# Mutations at the interface of a minibinder and a DUF192 protein

The target is a DUF192 domain-containing protein from Eubacteriales.

Target sequence: MTTVSLENFRTGETIASSVMYADSFWPRLRGLLGRSPLKPYEGLWLIPCQQVHMFGMKYSLSIWFINSRGEVCYILDQLKPGKISPHIKEASSILELPVGWAQKTGTRVGDVLIQSVNH

Starting binder sequence: MSEIVKILLKNFKKDFKKNLKKELPGAEEALRVFQKILAEAEEESQKEGVQGMVNILKAAVAKERAKQ

All structures and effects described here are computed predictions, and none has been tested experimentally.

## Helix 1 and the loop that follows it

In the L8Y design, the binder's predicted hold on the target is stronger. Leu8, in the binder's first helix, lies against target Gln51, His53, Phe55 and Ile84. Tyrosine gives up Phe55, keeps the others and adds a backbone hydrogen bond with Gln51. New hydrogen bonds also link binder Ile4 and Gln46 to target Gln51 and Gly56, respectively. A ring with a polar tip may suit this partly polar patch better than leucine does. This design becomes the running best.

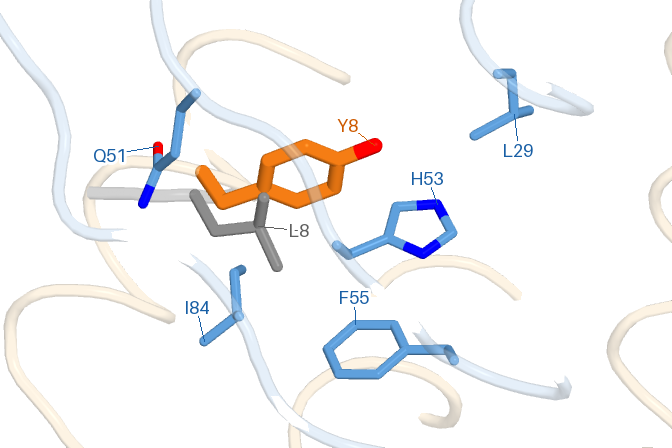
L8Y beside target Gln51, His53, Phe55 and Ile84, with the old side chain gray, the new one orange and target residues blue. In every panel, a dashed line is a polar contact in that particular model; only those that persist from model to model count as bonds in the text.

E23I greatly weakens predicted affinity for the target. Glu23, in the binder's loop after helix 1, rests against target Phe25. With isoleucine, the binder cannot be placed reliably, so there are no new contacts to interpret. A β-branched hydrophobic residue may fit the loop poorly.

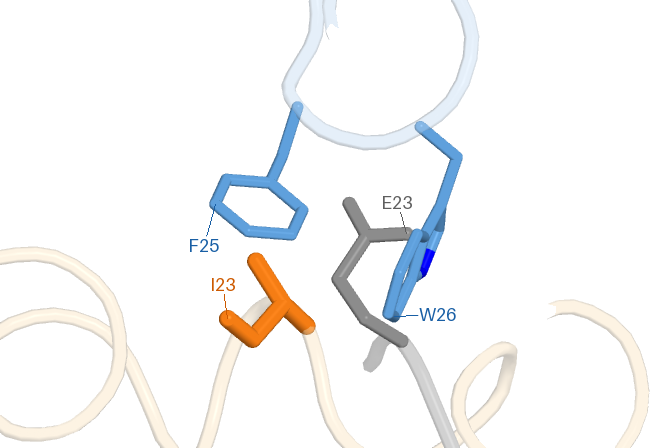
E23I with target Phe25 and Trp26.

Against the running best, D15I is predicted to make a poorer binder. Asp15, in binder helix 1, leans on target Phe25, whereas isoleucine only grazes it. The hydrogen bond from binder Ile4 to target Gln51 also disappears. Placing a hydrophobic residue near an aromatic ring does not ensure that their shapes fit.

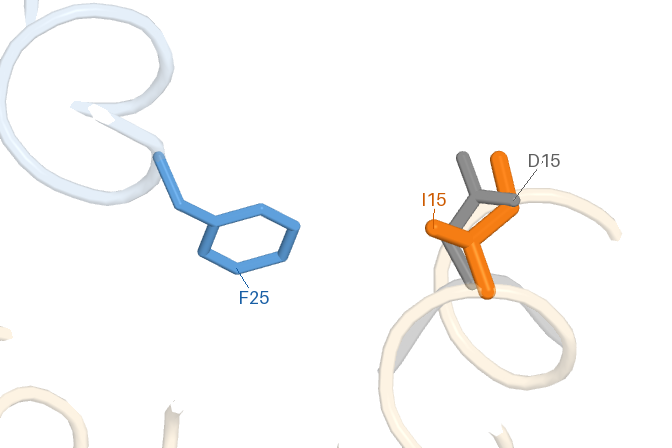
D15I with target Phe25, the old binder overlaid on the new pose.

In the V5Y design, modelled recognition of the target is poorer. Val5, early in binder helix 1, hardly reaches target Ile84. Tyrosine meets target Phe55, but binder Ile37 and Gln46 lose that ring, and Gln46 also loses its hydrogen bond to target Gly56. The bulky newcomer may displace contacts worth more than its own.

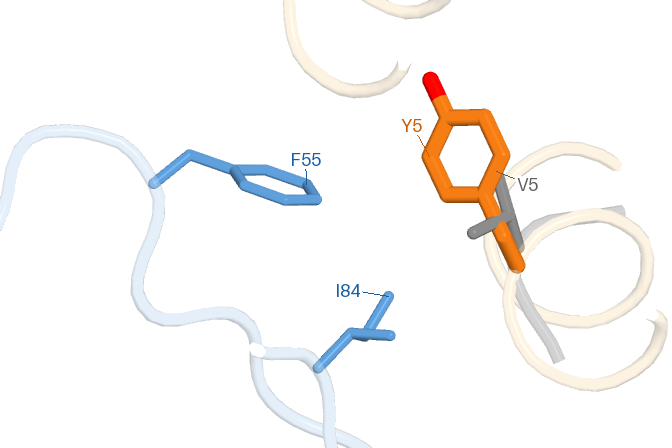
V5Y with target Phe55 and Ile84.

## Around target Phe25 and Trp26

With F12M, A30E and E40D together, the complex is predicted to form far less readily. In binder helix 1, Met12 retains phenylalanine's contacts with target Phe25 and Leu29. In helix 2, Glu30 stays against target Trp26 and adds a salt bridge to target Arg30, while the shorter Asp40 loses a faint contact with target Lys58. Binder Phe34 also leaves target His53. The salt bridge does not rescue the combination, and this design alone cannot assign blame to any one mutation.

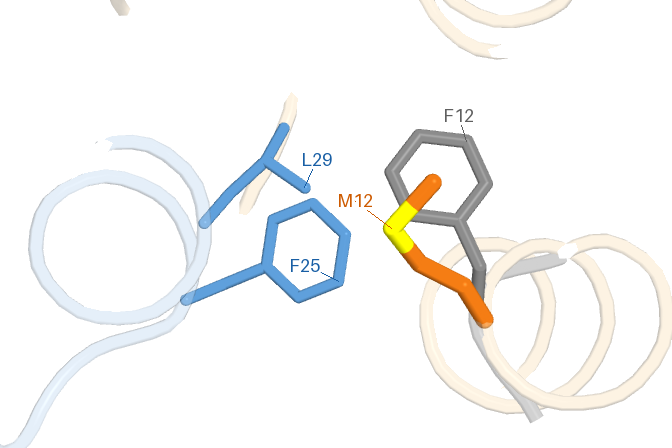
F12M from the combined design, with target Phe25 and Leu29.

In the F16K design, the binder's computed hold on the target is much weaker. Phe16, in binder helix 1, meets target Phe25, and the lysine version yields no trustworthy arrangement of the complex. Replacing an aromatic partner with a charge plausibly disrupts this nonpolar patch.

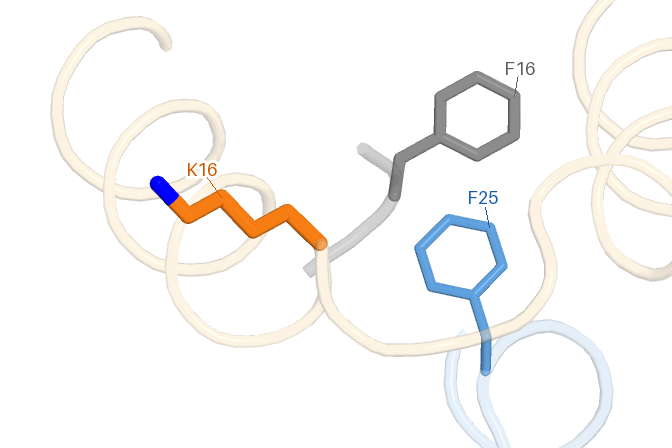
F16K with target Phe25, the variant overlaid on the earlier design's pose.

E23K weakens predicted affinity for the target. Lysine in the binder's loop still touches target Phe25, as glutamate does, but the binder shifts. Its Val5 and Tyr8 gain target Phe55, while its Ile37 loses that ring and its Ile7 leaves target His87. Lysine costs less than isoleucine, suggesting that a flexible, polar side chain suits this position, with glutamate preferred.

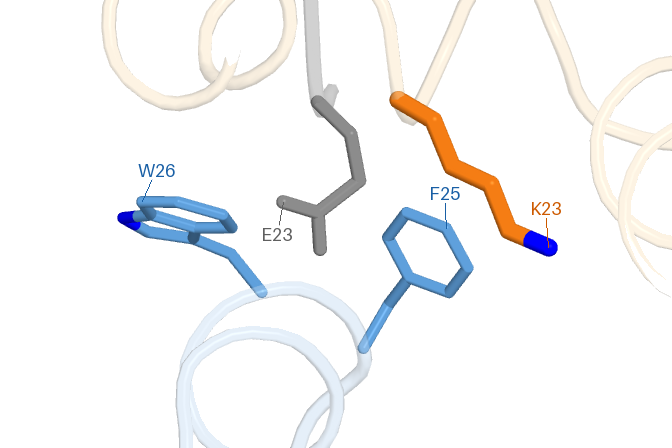
E23K with target Phe25 and Trp26.

Against the running best, F16N is predicted to give a poorer binder. Binder Asn16 keeps the contact with target Phe25, yet the pose shifts, with the same contacts gained and lost as for E23K. A small neutral amide seems less disruptive than lysine, but neither offers phenylalanine's broad nonpolar face.

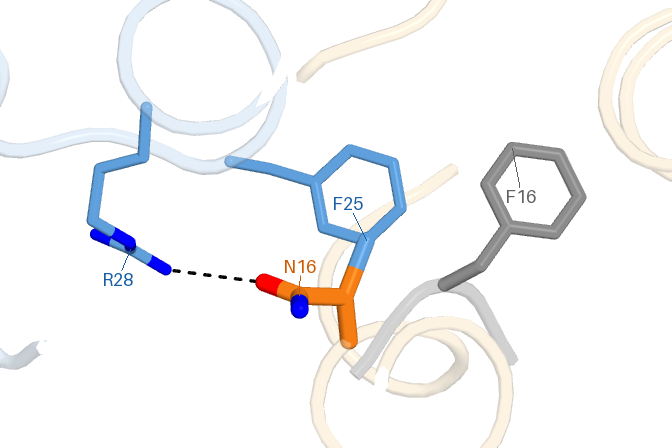
F16N with target Phe25 and Arg28.

With F12M alone, predicted recognition of the target is poorer. Binder Phe12 spans target Phe25 and Leu29, whereas methionine here holds only Phe25. Binder Glu23 also loses target Phe25. A rigid ring probably fills this space better than a flexible chain. The penalty is smaller than in the combined design, implying that A30E, E40D or both add to the loss there.

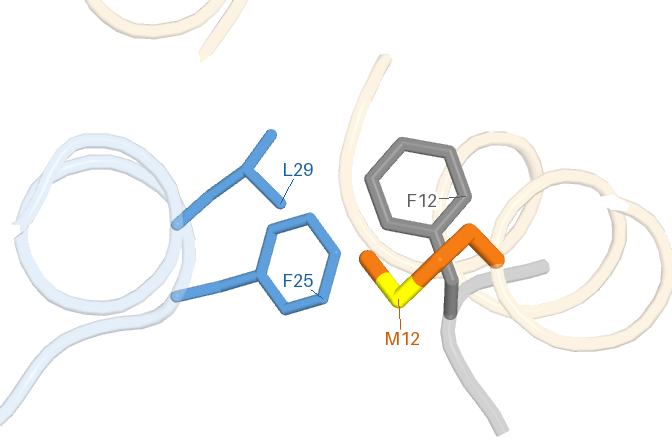
F12M alone, with target Phe25 and Leu29.

## Along helix 2

With I37Q, the complex is expected to form much less readily. Binder Ile37 nestles against target Leu33, Phe55 and Gly56, and with glutamine no dependable binding geometry emerges. Burying an amide on this largely nonpolar surface would probably cost it hydrogen bonds to water without replacing them. The running best still carries only L8Y.

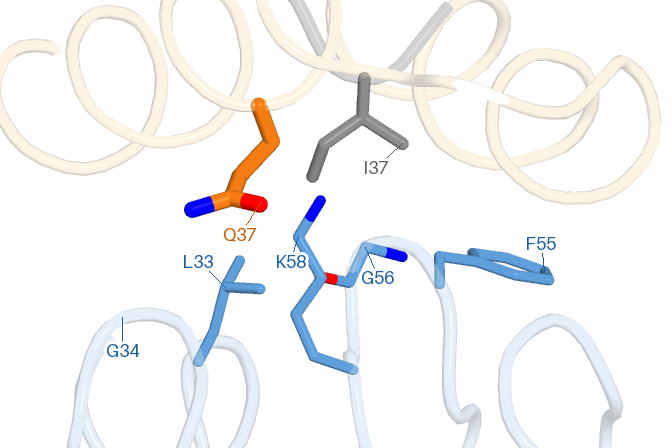
I37Q with target Leu33, Phe55 and Gly56.

In the G26K design, the binder's predicted hold on the target is far stronger. Gly26, at the start of binder helix 2, scarcely meets target Trp26, while lysine lies against it. The binder shifts, bringing its Ile4 and Val5 onto target Phe55 and taking its Phe12 off target Leu29. Lysine's long hydrocarbon stem can cover an indole ring, and replacing glycine may also steady the helix. G26K joins L8Y in the running best.

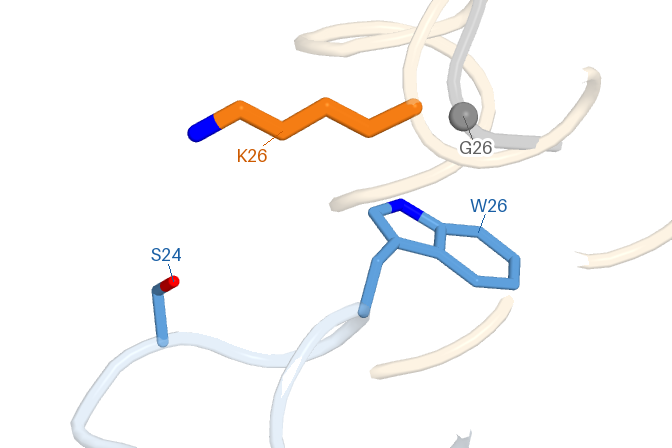
G26K with target Ser24 and Trp26.

F34Y sharply weakens predicted affinity for the target. Binder Phe34 sits against target Leu33 and His53. Tyrosine keeps both and adds hydrogen bonds to His53 and the backbone of target Leu29. Elsewhere, binder Tyr8 loses target Phe55, and a backbone hydrogen bond between binder Gln46 and target Gly56 disappears. Making room for the hydroxyl and stripping away its water may cost more than the new bonds return.

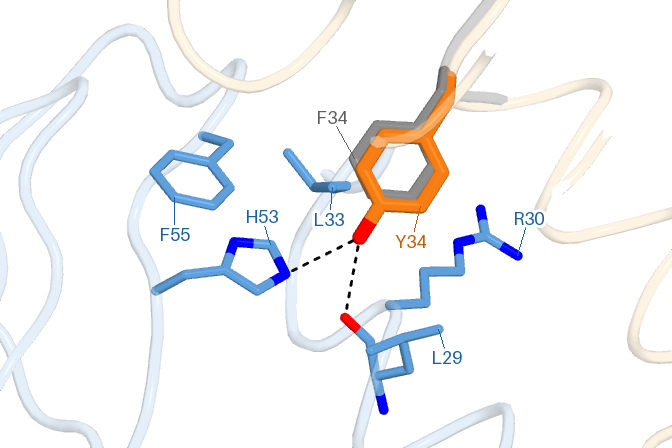
F34Y with target Leu29, Leu33, His53 and Phe55.

## Helix 3 and its neighbouring helices

Against the running best, I4A, L20A and Q46E together are predicted to make a better binder. In binder helix 1, Ala4 trades isoleucine's contacts with target Phe55, Lys83 and Ile84 for a backbone hydrogen bond with target Gln51. Binder Ala20 touches target Phe25 as well as leucine's partner, Trp26. In binder helix 3, Glu46 keeps a hydrogen bond to the backbone of target Gly56, but its packing moves from target Gly56, Met57 and Lys58 to Phe55 and Gly82.

The whole binder shifts, restoring its Ile7 to target His87. Smaller side chains may permit this reseating, although no mutation can be credited separately. All three are carried forward.

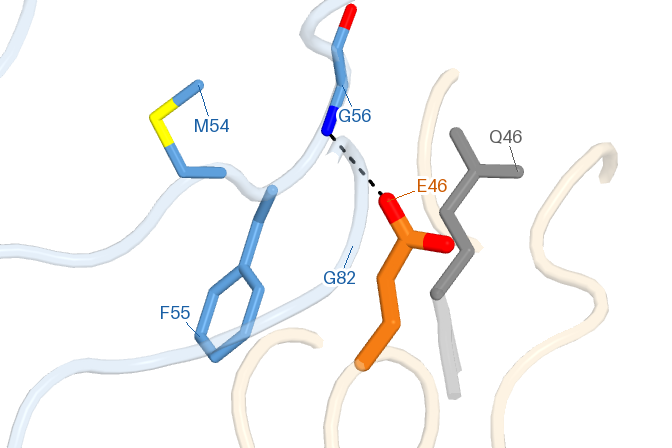
Q46E with target Phe55, Gly56 and Gly82, the old binder overlaid on the new pose.

In the design combining Y8G, N11G and L57V, computed recognition of the target is far poorer. Beforehand, binder Tyr8 hydrogen-bonds with target Gln51 and His53 and rests on target Ile84, while binder Asn11 and Leu57 only brush target His87 and Trp26, respectively. Afterwards, the binder's placement is too uncertain to read. Losing the tyrosine ring and loosening helix 1 with glycines are plausible causes, but neither can be separated from the change in helix 3.

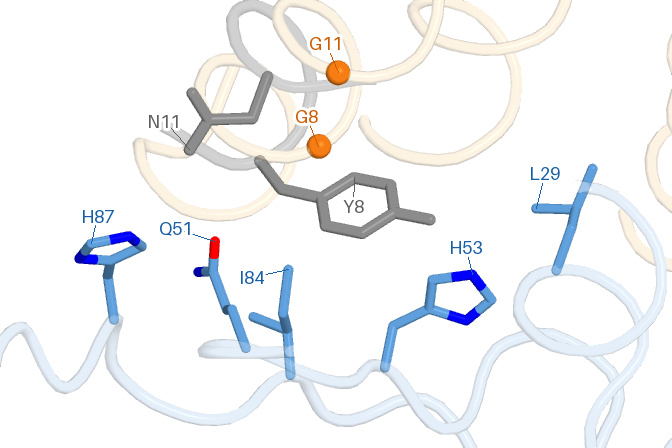
Y8G and N11G with target Gln51, His53, Ile84 and His87, the variant overlaid on the earlier design's pose.

With L57M, the complex is predicted to form more readily. In binder helix 3, leucine skims target Trp26, and methionine just as lightly skims target Leu29. Binder Asn19 takes over target Phe25 and Trp26 from binder Ala20, and binder Glu23 also reaches Trp26, while binder Tyr8 loses its hydrogen bond to target His53. Methionine's own contact does not explain the gain, which may come from repacking between the helices. L57M enters the running best.

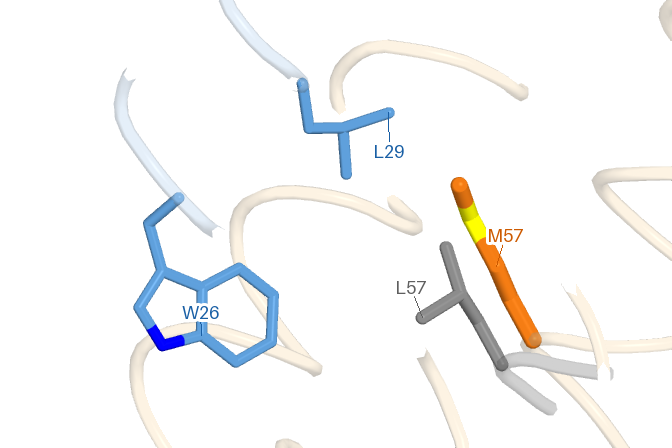
L57M with target Trp26 and Leu29.

In the V33E design, the binder's predicted hold on the target is essentially unchanged. Val33, in binder helix 2, makes only glancing contact with target Arg30, whereas glutamate forms a salt bridge with it. Water competes for both charges, which may leave little net benefit. The mutation is not kept.

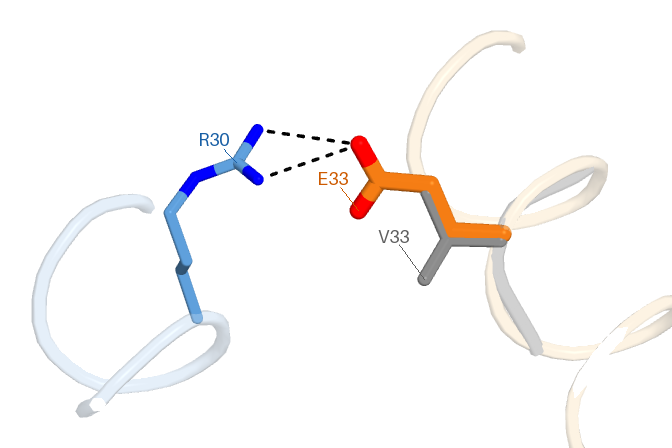
V33E with target Arg30.

## The interface as a whole

The best design in the series carries I4A, L8Y, L20A, G26K, Q46E and L57M. It is predicted to bind far better than the start, and its interface is modelled with confidence.

Final binder sequence: MSEAVKIYLKNFKKDFKKNAKKELPKAEEALRVFQKILAEAEEESEKEGVQGMVNIMKAAVAKERAKQ

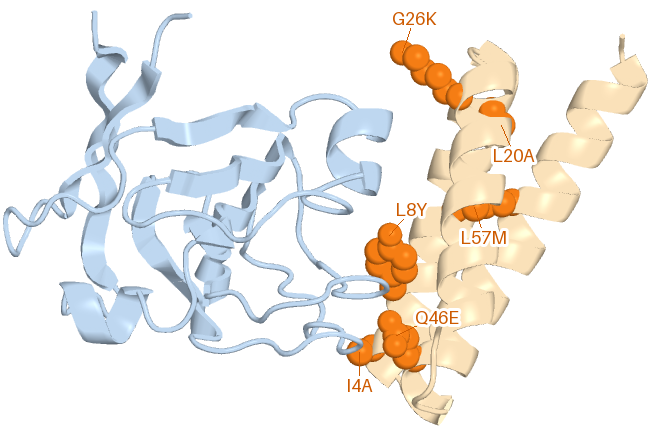
The final complex, with the target pale blue, the binder pale orange and side chains that differ from the start shown as orange spheres.

Around target Phe25, Trp26 and Leu29, the predictions favor phenylalanine at binder positions 12 and 16, supported by Asp15, Glu23 and Lys26. These charged residues lie against the target's rings, so an aromatic patch need not have purely hydrophobic partners. At target Gln51, His53 and Ile84, tyrosine is preferred at binder position 8. The surface formed by target Leu33 and Phe55 favors nonpolar partners, binder Phe34 and Ile37. Binder Met57 appears to help indirectly, while Ala4, Ala20 and Glu46 are supported only as a set.

The predictions argue against removing the binder's rings at 12 and 16, and probably at 8, as well as against added polar groups at 34 and 37, a bulky ring at 5, and isoleucine at 15 or 23. Neither salt bridge to target Arg30 comes with a predicted gain. Overall, they favor a close fit around the target's aromatic side chains over simply adding polar bonds.